# Mutating a minibinder against a Blautia LytR/AlgR family response regulator

The target, all or part of a LytR/AlgR family response regulator transcription factor from Blautia: MNIAICDDEILFTRELSSLLTHWAEKNDFSLTLYSYSNGDDLLTALRTIPVDLIFLDIIMPLLNGIDTAREIRSMGLTVPVIFLTSSREFALDSYDVKAFHYLLKPVNTLKLFSVMDDFF

The starting minibinder, 92 residues long: SEKEITDEEIKKYIEESKKLIEEMIKKFPKEELIKALKIVREHVKKGGGGTITITSGKGGALEFPSLKNASPEQKKEYLKFLDEMIEEVEKQ

Here is the predicted structure of the unmutated complex.
């Protein structure tokens, strides 16, 4: 299972990776997590790496998460996207890119595990 | 503002990765660790953008740094290190 995480905050990316690792252990899964600090690096990777699920921060410098997700869809990719945000203000924008879920930061463990259980 | 990786930083990455792999030899199934190291090797060959974390359902995780901003020589050094570690794990 290949998961991409795109967030410009390294401490958050490490926290999310730790939570996903714990979920994988609880559910006897093996995950490969690819972490990117900006949308351009994620988009480049998606041309060569098969990814099954994307966690994508909305507020990022240069290319924000909504525009990143629009580019993902314009590439013909239908991979599920879970947006990460500190604010509910972006919920309507996430609808336009057919987001799978929308999570508020800081990420609640139970909410994250519920989203992961729904995906699997 | 991504900066080029210094020679001191690449040496630090190699030492940290080596320590982590040596700890995981005792905890991960041998075949799982070899598979993980091969995934990282291919990622570095393709440009090394982003950090890779590989989990086991049996616990534990391996984290490897982004080498996007490494020079070709620095990437070759890290790839040589990974090849050496794959060989060492295979001997276990």

The site centres on a target strand running from S30 to Y36, flanked by loops and by helices carrying R14, T21, D41, T44 and T48. The binder's first strand lies alongside it, and binder residues T51, T53, T55 and G57 form backbone hydrogen bonds with target S35, L33, L31 and F29, respectively. Binder H43 and I52 rest against target Y34, and binder K68 forms a salt bridge with target D41.

All structures and effects on binding described here are predicted by computation, and none is measured in a laboratory. Each variant mutates the best binder so far, called the parent.

## Variant 1

What happens with T51->Q in the binder's first strand and E63->W in its second?

The pair is expected to hurt, and the parent stays. T51 bonds to the backbone of target S35, while E63 has no stable partner. The variant cannot be placed reliably on the target, so its contacts are unknown, and neither mutation can be blamed alone.

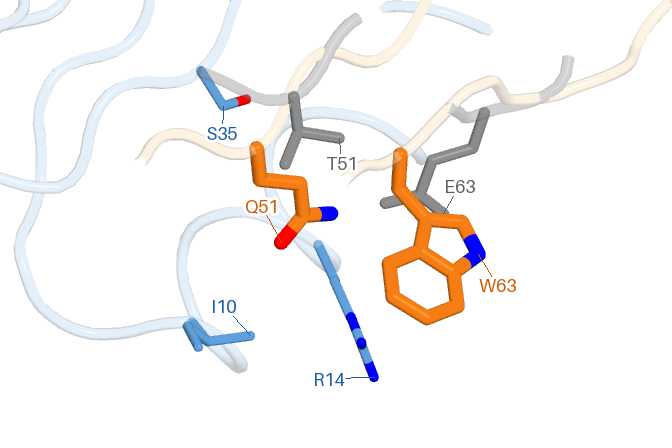
T51->Q and E63->W near target I10, R14 and S35, with old side chains gray, new ones orange and target residues blue. In every panel, a dashed line is a polar contact in that particular model; the discussion ignores those that don't recur across predictions.

## Variant 2

How does I54->M, in the first strand, fare?

It is expected to hurt and is dropped. Both side chains lie against target T32. Elsewhere, binder I39 replaces H43 against target Y34, and binder K46 reaches target T48. Flexible methionine may support the strand less well than isoleucine, which branches at its beta carbon.

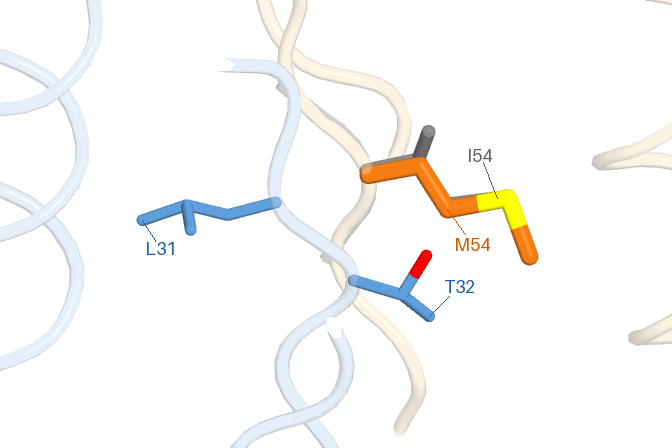
I54->M beside target L31 and T32.

## Variant 3

What if I54->V comes with the loop mutation G57->N?

Little change is predicted, so the parent remains. The shorter V54 only grazes target L31 and T32, while binder I52 picks up contact with T32. N57 rests against target D28 and F29 but lacks glycine's backbone bond to F29. These gains and losses may cancel.

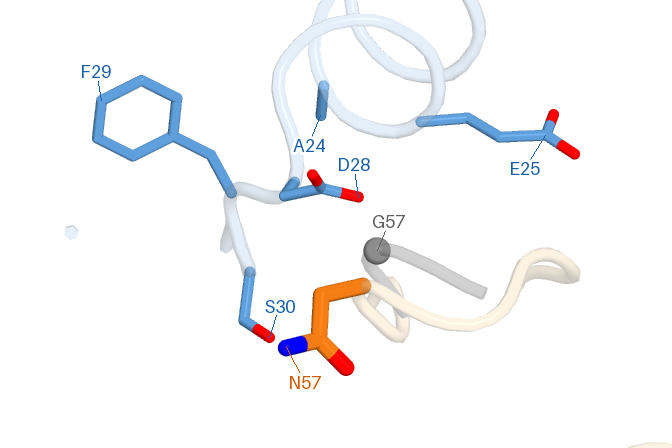
G57->N among target A24, E25, D28, F29 and S30.

## Variant 4

What follows from G50->F in the loop before the first strand, with T53->V and I54->T in the strand itself?

Together they are expected to hurt badly, and none is kept. In the parent, G50 skims target S35 and Y36, T53 pairs with target L33, and I54 meets target T32. The variant has no dependable bound structure to show which mutation does the damage.

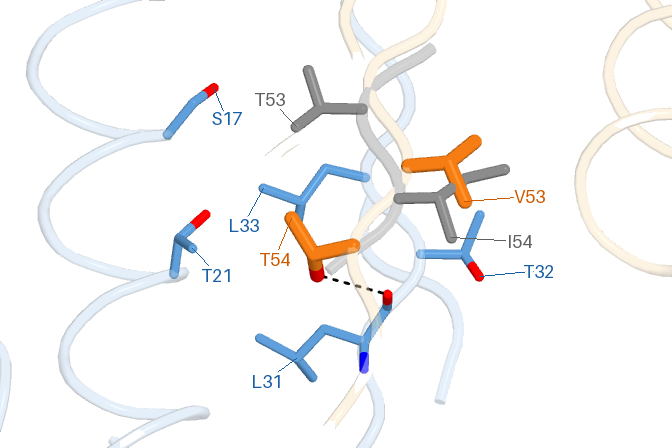
T53->V and I54->T with target S17, T21, L31, T32 and L33.

## Variant 5

Does E2->S, at the binder's N-terminal end, make a difference?

Predicted binding stays about level, and the mutation is left behind. Neither residue holds a lasting contact with the target. Binder I52 gains contact with target T32, without evident benefit.

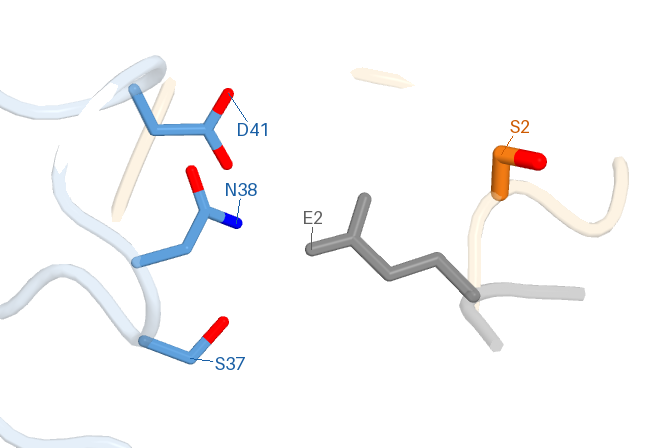
E2->S shown with target S37, N38 and D41.

## Variant 6

What does T53->M do in the middle of the first strand?

It is expected neither to help nor to hurt, so T53 stays. Methionine preserves the backbone bond and packing with target L33 and extends to target S17, while binder K58 gains a salt bridge with target D28. Added contacts do not necessarily improve a design.

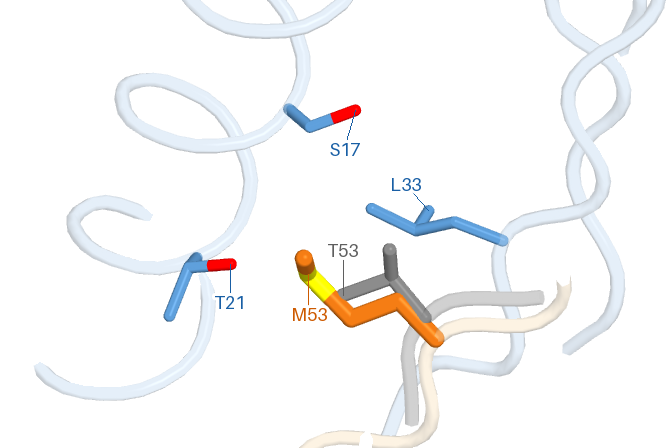
T53->M next to target S17, T21 and L33.

## Variant 7

How does the second strand take E63->F?

The prediction is essentially unchanged, as is the parent. Like glutamate, phenylalanine finds no consistent partner on the target, so the aromatic ring apparently adds nothing to the interface.

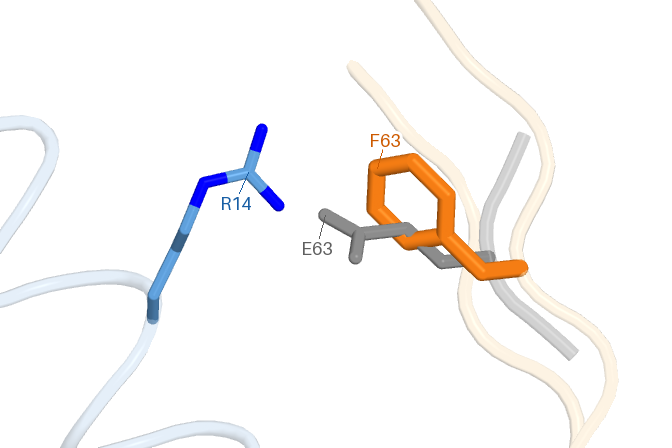
E63->F shown with target R14.

## Variant 8

What comes of pairing H43->Q, in the second helix, with I54->L?

This combination is expected to hurt and is discarded. H43 leans on target Y34, whereas Q43 only brushes target Y34, Y36 and I49, and binder I39 moves against Y34. L54 still meets target T32, but binder T53 loses its packing with target L33. Losing the histidine ring, the beta branch at 54, or both could be responsible.

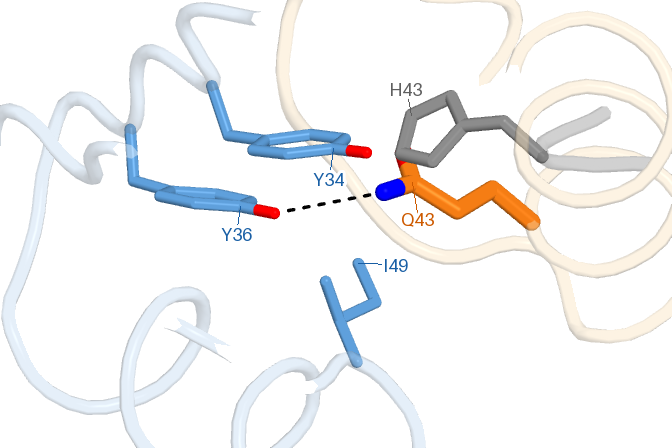
H43->Q near target Y34, Y36 and I49.

## Variant 9

Does I52->L, in the first strand, shift the prediction?

No appreciable effect is expected, and the parent keeps I52. Both isomers sit against target Y34, suggesting that this ring accepts more than one aliphatic shape.

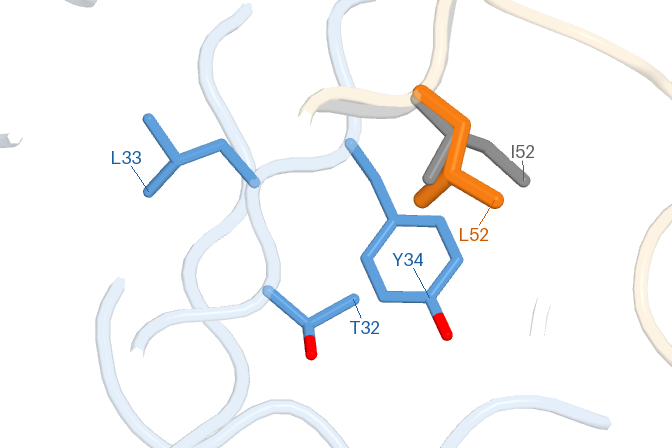
I52->L alongside target T32, L33 and Y34.

## Variant 10

What about T51->L, at the start of that strand?

Leucine here is expected to hurt and is not retained. Threonine bonds through its backbone to target S35, but with leucine the binder's placement becomes uncertain. Like the glutamine in variant 1, leucine lacks a beta branch, which may be what holds this end of the strand extended.

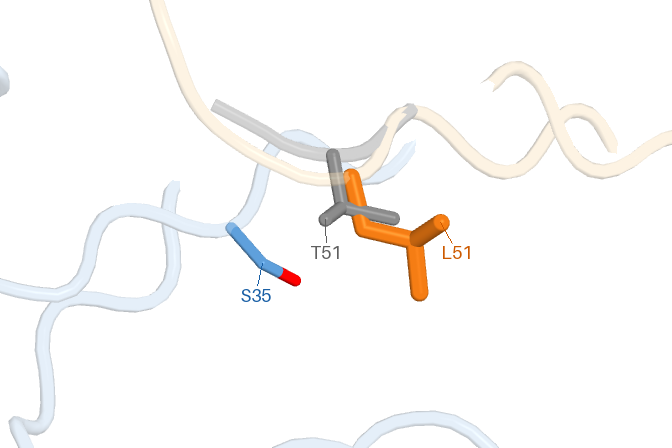
T51->L opposite target S35.

## Variant 11

What does I54->T do by itself?

It is expected to hurt severely, so I54 stays. Isoleucine contacts target T32, while the threonine variant yields no trustworthy complex. This mutation alone could account for variant 4. Threonine is beta-branched but polar, so alongside the methionine, valine and leucine results, it suggests that position 54 needs both branching and hydrophobicity.

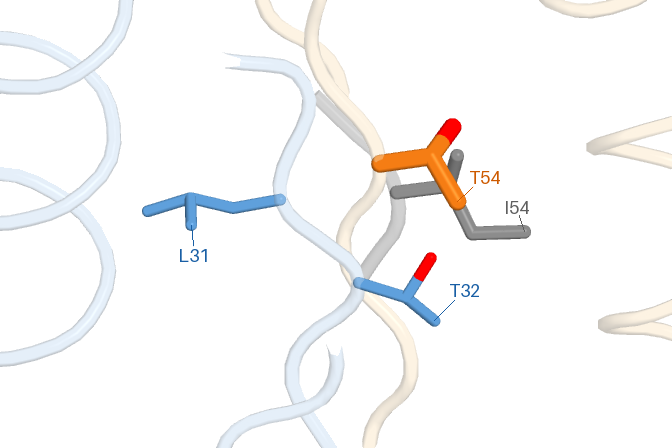
I54->T beside target L31 and T32.

## Variant 12

How does G49->L, in the loop before the first strand, turn out?

It is expected to help greatly, and this variant becomes the parent. Glycine hardly reaches target Y36, whereas leucine settles against both Y36 and target T44. Binder K46 now contacts target T48 and hydrogen-bonds to its backbone, and binder I52 meets target T32. Leucine probably covers aromatic and methyl surfaces that glycine leaves exposed.

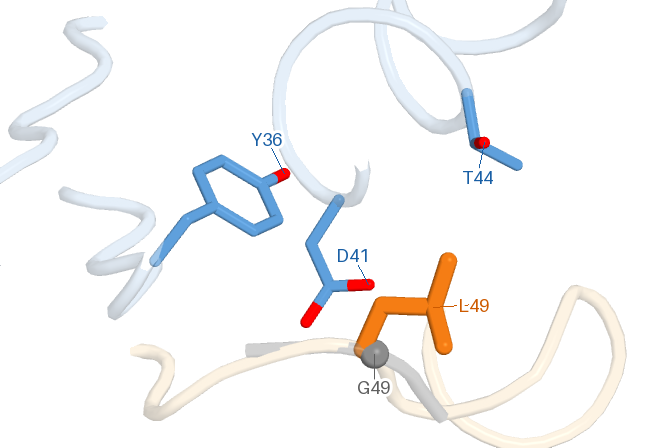
G49->L with target Y36, D41 and T44.

## Variant 13

With L49 in place, what is the effect of T51->I?

The mutation is expected to help and is carried forward. The backbone bond to target S35 is unchanged, so the contacts do not explain the gain. Isoleucine keeps the strand-favoring beta branch that leucine and glutamine lack, a plausible distinction, although those were tried on an earlier parent.

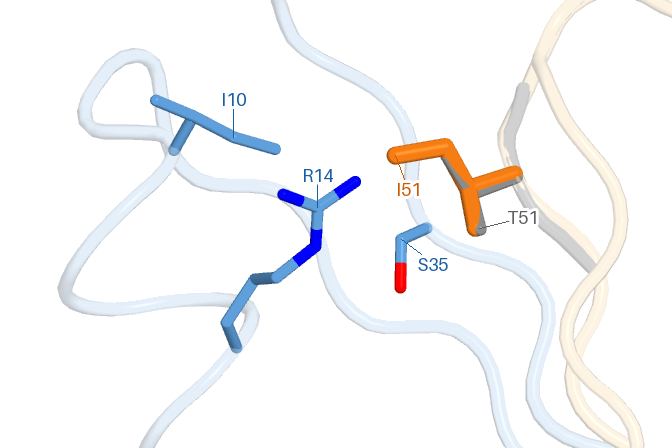
T51->I near target I10, R14 and S35.

## Variant 14

What happens when I52->V is joined by S56->N, just past the first strand?

The two are expected to help, giving a new parent. V52 keeps target Y34 but lets go of target T32, and binder residue 56 remains peripheral, near target F29 and S30. Binder L49 adds contact with target D41, while binder T55 trades a hydrogen bond to target L31 for packing. The smaller valine may let the strand settle differently, but neither mutation is tested alone.

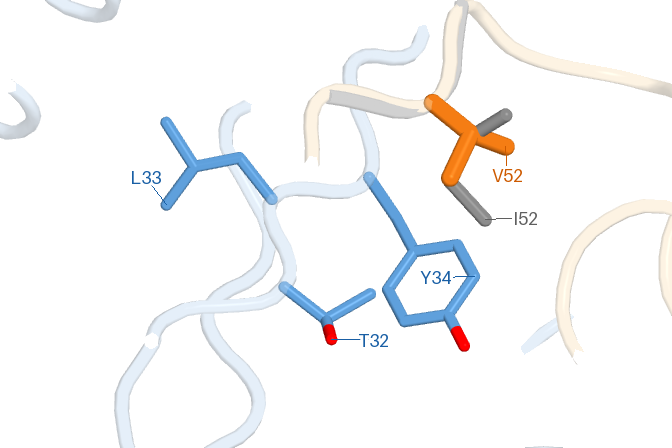
I52->V alongside target T32, L33 and Y34.

## Variant 15

Does D83->E, in the third helix, matter?

Binding is predicted to be much the same, and D83 is retained. The mutation preserves the negative charge at a position where neither side chain engages the target.

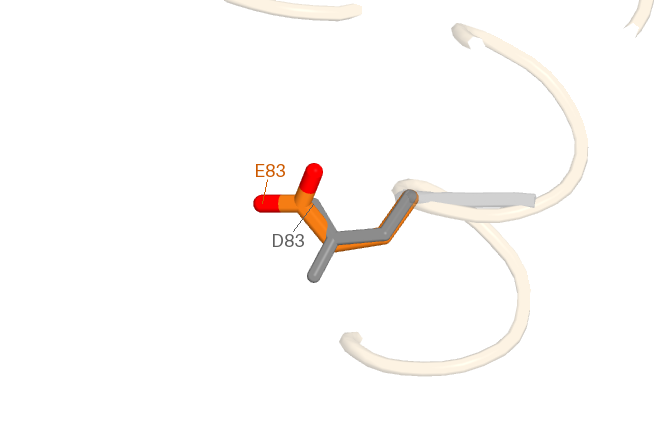
D83->E, with no target residue close enough to draw.

## Variant 16

What results from the loop mutations P29->S and G50->A, plus G60->N in the second strand?

The trio is expected to help, and all are kept. Where G50 only skims target S35 and Y36, A50 nestles against target Y34, S35 and Y36. Binder residue 29 stays out of the interface, and N60 loses glycine's faint contact with target E25. Binder T55 exchanges packing with target L31 for hydrogen bonds to target S30 and L31, and binder I54 loses contact with target T32. Alanine's methyl group is a plausible source of the gain, though no variant isolates it.

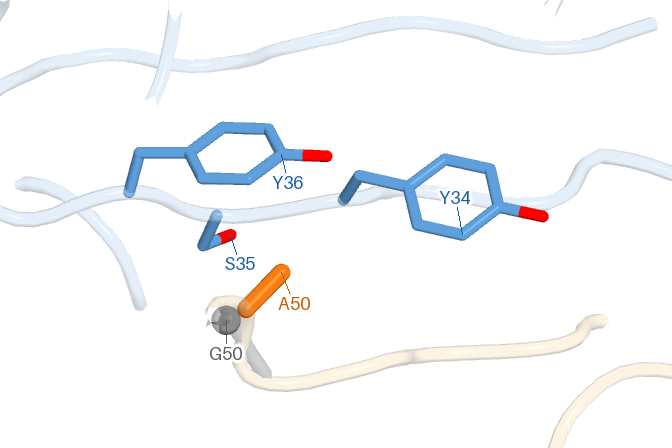
G50->A against target Y34, S35 and Y36.

## The final design

Variant 16 is the best design overall: SEKEITDEEIKKYIEESKKLIEEMIKKFSKEELIKALKIVREHVKKGGLAIVTITNGKGNALEFPSLKNASPEQKKEYLKFLDEMIEEVEKQ

It carries P29->S, G49->L, G50->A, T51->I, I52->V, S56->N and G60->N. It is predicted to bind far better than the starting design, and its interface is modelled with confidence.

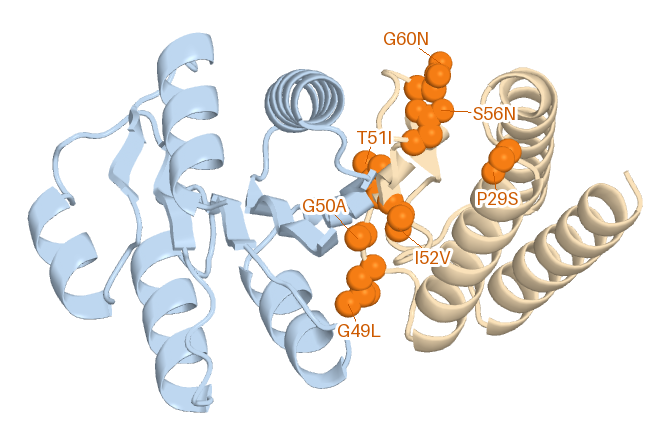
The whole final complex, with the target pale blue, the binder pale orange and side chains that differ from the start as orange spheres.

## What this target wants from a binder

The predictions favor a strand whose positions 51, 53 and 55 pair with the backbone of target S35, L33 and L31, preceded by a loop with nonpolar side chains. Leucine at binder 49, covering target Y36, D41 and T44, gives the clearest gain. Alanine at 50 fits beside it, though its benefit is seen only alongside other mutations.

Along the binder strand, isoleucine is favored at 51, position 52 accepts isoleucine, leucine or valine against target Y34, and 53 takes threonine or methionine. Position 54 appears to need a beta-branched hydrophobic residue, even though its contact with target T32 is absent from the final model. Around this core, binder H43 meets target Y34, K46 bonds to the backbone of target T48, and binder E63 and K68 form salt bridges with target R14 and D41.

The predictions argue against threonine at 54 above all, and also against methionine at 54, leucine at 51, and the pairs T51->Q with E63->W and H43->Q with I54->L. The mutations tried at binder positions 2 and 83, outside the interface, offer no expected gain.